Interviewer: The target is dynein light chain from Ovis: MCDQKAVIKNVNMLEEMQQDSMECATQALEKYNIEKDIVAHIKEEFDKYNPTWHCIVGRNFGSYVTHETEHFIYFYLDQVAILLFKSG

The starting nanobody, numbered sequentially like the target: QVQLQESGGGLVQAGGSLRLSCAASGRTSSIYYVGWFRQAPGKEREFVATVELSVGVTVYADFVKGRFTLSRDNAKNMVYLQMNSLKPEDTAVYYCGASRSYAITLTESSYDYWGQGTQVTVSS

Designer: All structures and outcomes here are computed, not measured.

Interviewer: What does the nanobody's G56L do? This CDR2 glycine only grazes target T66 and E68.

Designer: Predicted binding is essentially unchanged, so the start remains the running best. Leucine merely brushes T66, apparently finding little to grip.

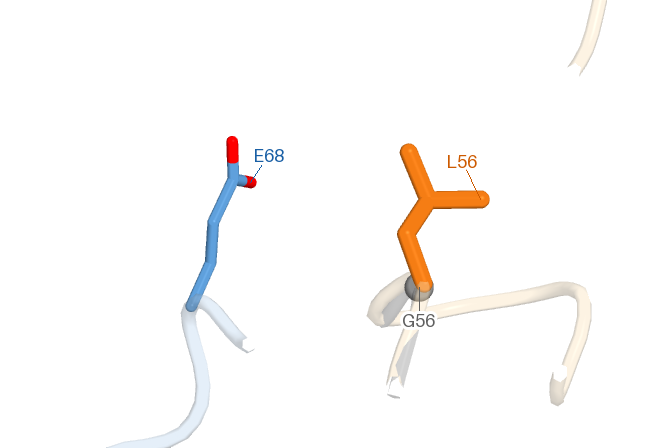
G56L near target E68, with the old side chain gray, the new one orange and target residues blue. Each close-up shows one of several predicted models, with close polar atoms joined by dashes; the text follows the consensus of the predictions, so the two can differ.

Interviewer: And V55D/Y102S? The valine lies against target T69, F85 and S87. The CDR3 tyrosine contacts target K43, T52 and H54, with a backbone hydrogen bond to C55.

Designer: The pair is predicted to weaken binding greatly, leaving no reliable pose. A charge beside F85 or the lost bulk at 102 could be responsible.

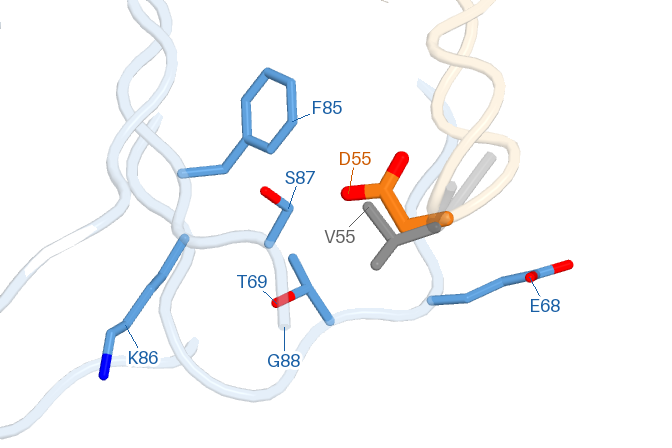
V55D overlaid on the earlier pose, near target T69, F85 and S87.

Interviewer: What about T58I, where the CDR2 threonine skims target Y64 and V65?

Designer: The modelled interface holds steady, and the replacement is not kept. Isoleucine hydrogen-bonds to V65 backbone to backbone, which needs no particular side chain.

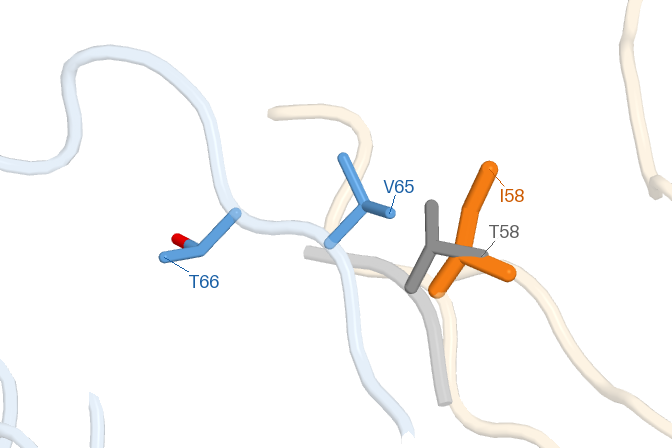
T58I beside target V65 and T66.

Interviewer: Take S54T/V59Y, both in CDR2. The serine hardly reaches target S87, while the valine rests on target F61.

Designer: The modelled interface deteriorates sharply, with no dependable placement. Tyrosine may be too large beside F61, though the change at 54 could also contribute.

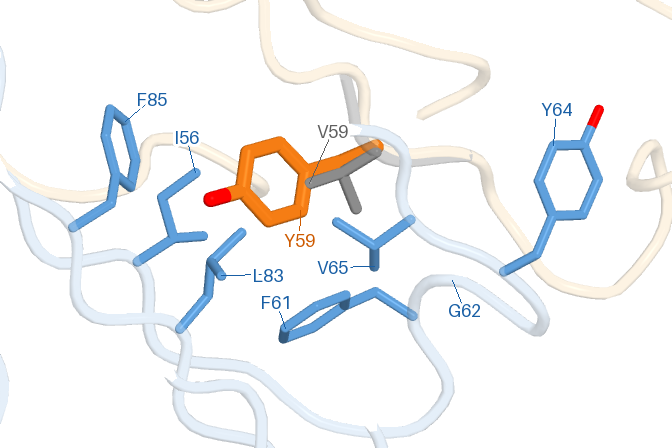
V59Y overlaid on the earlier pose, near target I56, F61 and Y64.

Interviewer: How does V57T/T105S fare? The CDR2 valine meets target L83 and F85, and the CDR3 threonine meets target E35.

Designer: It is predicted to weaken binding severely, and the pose becomes uncertain. One replacement brings a hydroxyl to a greasy patch and the other removes a methyl, so both sacrifice nonpolar surface, a plausible cause.

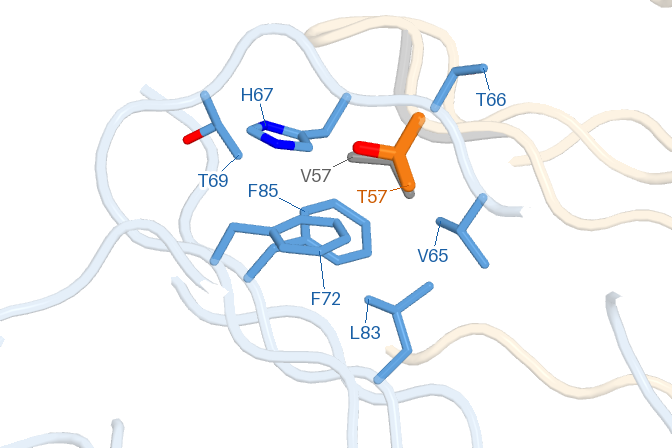
V57T overlaid on the earlier pose, near target F72, L83 and F85.

Interviewer: And Y32F/V57M, changing that same valine and a CDR1 tyrosine that leans on target H54?

Designer: Predicted binding stays level, so neither is kept. Phenylalanine still meets H54, while methionine adds target V65, T69 and F72 to L83 and F85. The patch seems to accommodate a longer hydrophobic chain without clearly rewarding it.

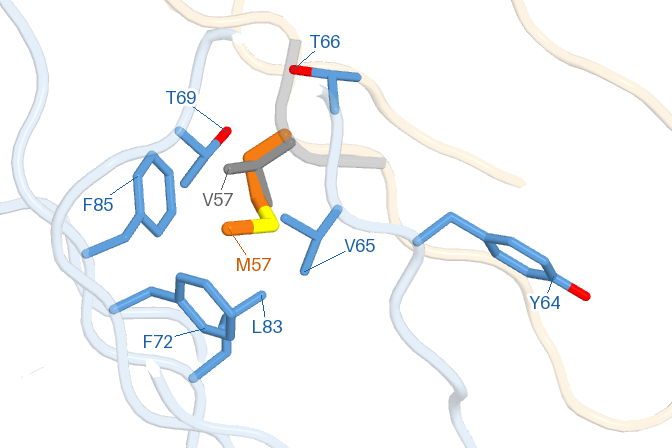
V57M among target V65, T69, F72, L83 and F85.

Interviewer: What of I104L in CDR3? The isoleucine touches target I56 and forms backbone hydrogen bonds with target C55 and V57.

Designer: The modelled interface is about as good as before, and the start stays. Leucine preserves those contacts, and the binder's T105 now reaches target K36. Either isomer apparently suits this pairing with the target's strand.

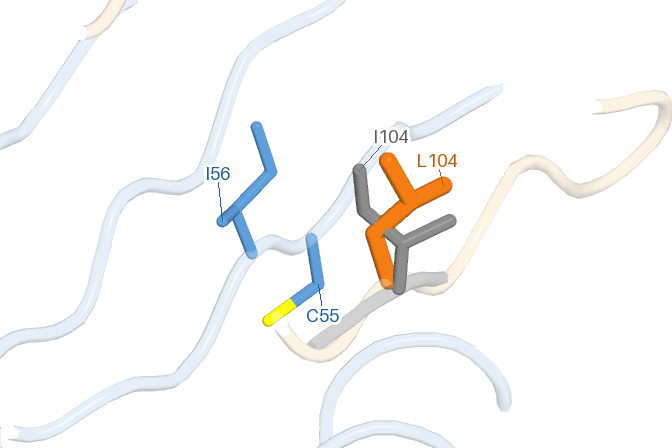
I104L beside target C55 and I56.

Interviewer: Consider E52A/V59T. The CDR2 glutamate lies against target H54 and F85, and the valine against F61.

Designer: The modelled interface deteriorates badly, and no convincing pose emerges. Alanine may leave a gap, or threonine may be too polar for F61. This mutant cannot separate the two.

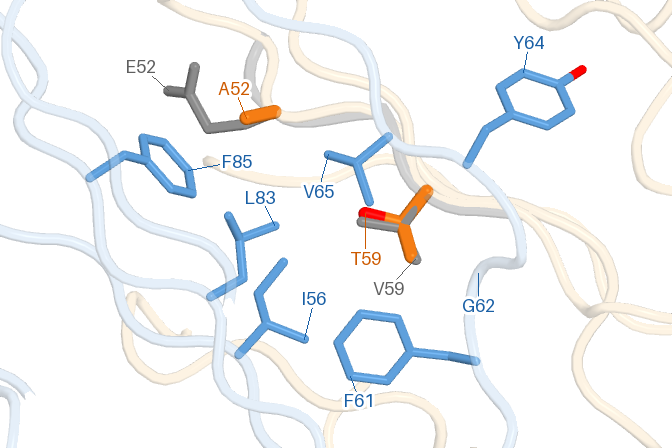
V59T/E52A overlaid on the earlier pose, near target I56, F61 and F85.

Interviewer: And E52L/A103V, changing that glutamate and the CDR3 alanine that sits against target V39 and K43?

Designer: There is no clear change in predicted binding, so the start remains. Leucine keeps H54 and F85, while valine trades K43 for target K36. The pose shifts: the binder's Y33 loses target H54 and I56, and its Y32 takes over the hydrogen bond to H54. Gains and losses may cancel.

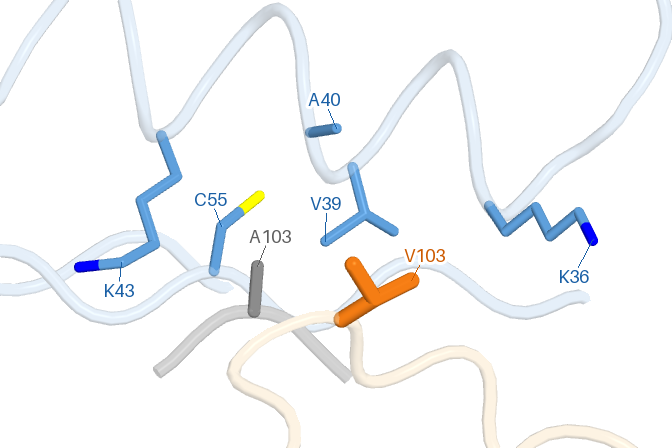
A103V near target K36, V39 and K43.

Interviewer: What does Y102M do? That tyrosine contacts target K43, T52 and H54 and bonds to C55's backbone.

Designer: It is predicted to strengthen binding, and becomes the running best. Methionine retains all those contacts, and the binder's T105 gains target K36. The contacts hardly explain the improvement; perhaps a flexible chain fits more comfortably than a ring.

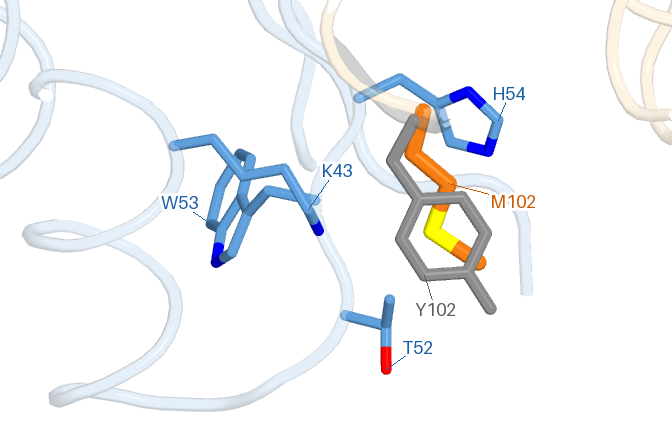
Y102M among target K43, T52, W53 and H54.

Interviewer: On that background, what about I104Y/L106A? Both CDR3 residues touch target I56; the isoleucine also pairs with the target's strand, and the leucine reaches F61.

Designer: The modelled interface deteriorates steeply, with no trustworthy pose. Tyrosine could crowd the strand pairing, and alanine could leave the hydrophobic surface uncovered.

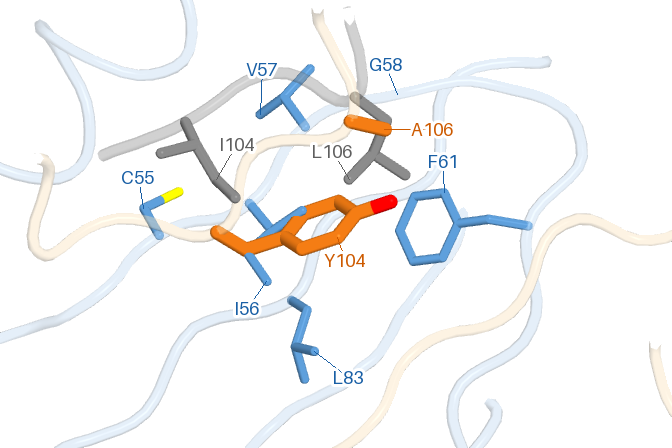
I104Y/L106A overlaid on the earlier pose, near target I56, V57 and F61.

Interviewer: And L106D alone, replacing that leucine against target I56 and F61?

Designer: It is predicted to weaken binding drastically, leaving the pose unresolved. Here one replacement suffices. Aspartate probably pays heavily for shedding water beside nonpolar residues that cannot offset its charge.

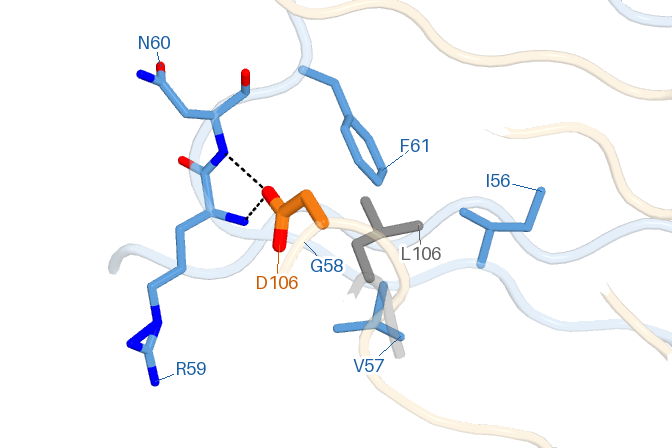
L106D near target I56 and F61.

Interviewer: How does G56L behave now, with the glycine just grazing target T66 and H67?

Designer: Predicted binding is much the same, so Y102M alone remains the running best. Leucine only brushes target Y64 and T66, suggesting a peripheral position.

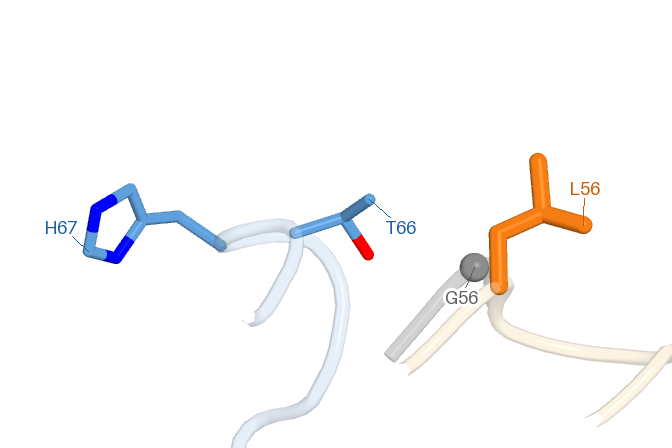
G56L near target T66 and H67.

Interviewer: Take Y33W/M102F. The CDR1 tyrosine hydrogen-bonds to target H54 and touches it and I56. The methionine contacts target K43, T52, H54 and C55.

Designer: The modelled interface deteriorates substantially. Tryptophan touches I56 and target F85 but loses H54, while phenylalanine keeps methionine's contacts. The missing hydrogen bond may matter, as may restoring a ring at 102.

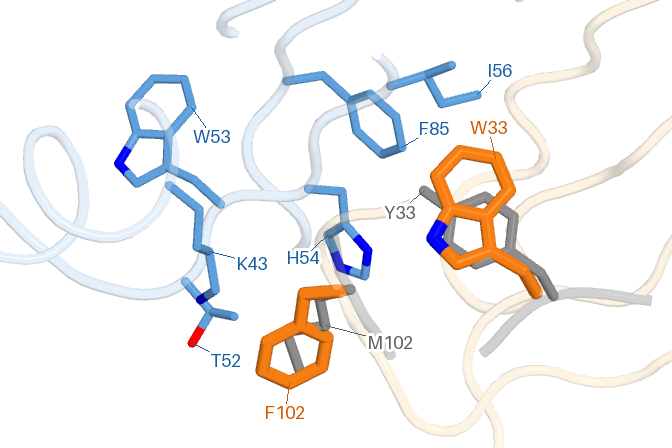
M102F/Y33W near target K43, H54, I56 and F85.

Interviewer: And M102L/A103L, changing that methionine and the alanine against target V39 and K43?

Designer: The pair is predicted to weaken binding markedly, with no credible pose. Leucine at 103 may be too bulky against the target's helix, or branching at 102 may fit poorly.

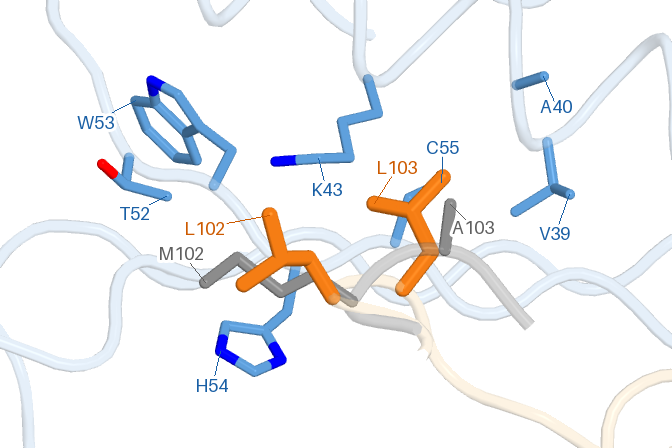
M102L/A103L overlaid on the earlier pose, near target V39, K43 and H54.

Interviewer: What about E52L/T105V? The glutamate meets target H54 and F85, and the threonine meets target E35 and K36.

Designer: The modelled interface improves, making this the running best. Leucine keeps the glutamate's partners, and valine adds target V39. The binder's L106 gains a backbone hydrogen bond to target V57, though its V55 loses F85 and S87. Greater hydrophobicity may help at both sites, but neither replacement is isolated.

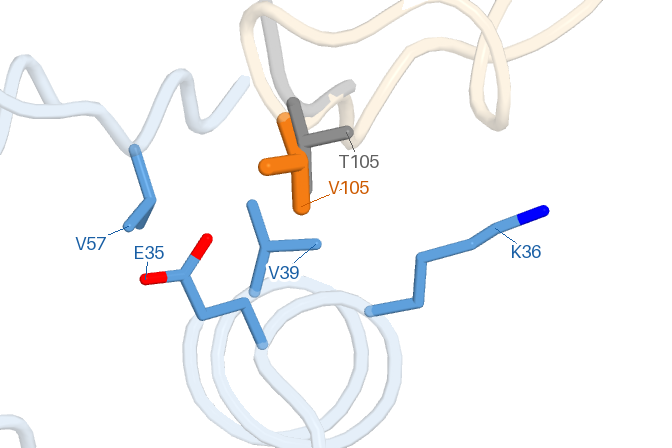
T105V beside target E35, K36, V39 and V57.

Interviewer: Which design is best overall?

Designer: E52L/Y102M/T105V, predicted to bind far better than the start, with a moderately confident interface: QVQLQESGGGLVQAGGSLRLSCAASGRTSSIYYVGWFRQAPGKEREFVATVLLSVGVTVYADFVKGRFTLSRDNAKNMVYLQMNSLKPEDTAVYYCGASRSMAIVLTESSYDYWGQGTQVTVSS

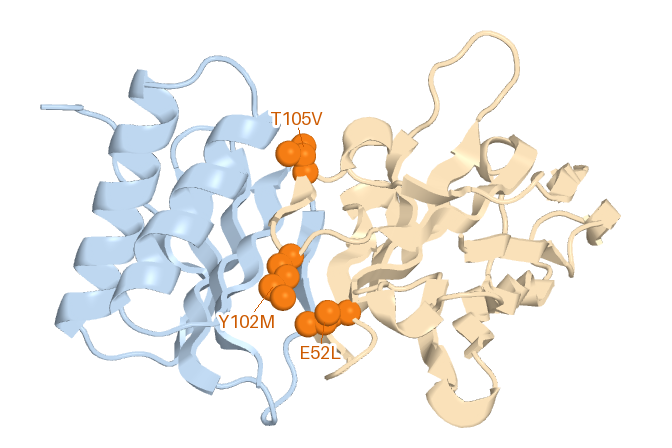
The final complex, target pale blue and binder pale orange, with changed side chains as orange spheres.

Interviewer: What does this target want from a binder?

Designer: The predictions favor backbone pairing with hydrophobic side chains alongside. CDR3 pairs with target C55 and V57, using methionine at binder position 102, isoleucine or leucine at 104, and leucine at 106 against target I56 and F61. Facing the helix, they favor a small residue at 103 and valine at 105, the latter together with leucine at 52.

In CDR2, the favored design has nonpolar residues at 52 and 57 against target F85, and valine at 59 against F61, while CDR1's Y33 hydrogen-bonds to target H54. Enlarging binder positions 56 or 58 offers no predicted gain. The clearest thing to avoid is aspartate at 106. Polar residues at 55, 57 or 59 and extra bulk at 33, 59 or 104 also look risky, as does leucine at 103, though that evidence comes only from paired replacements.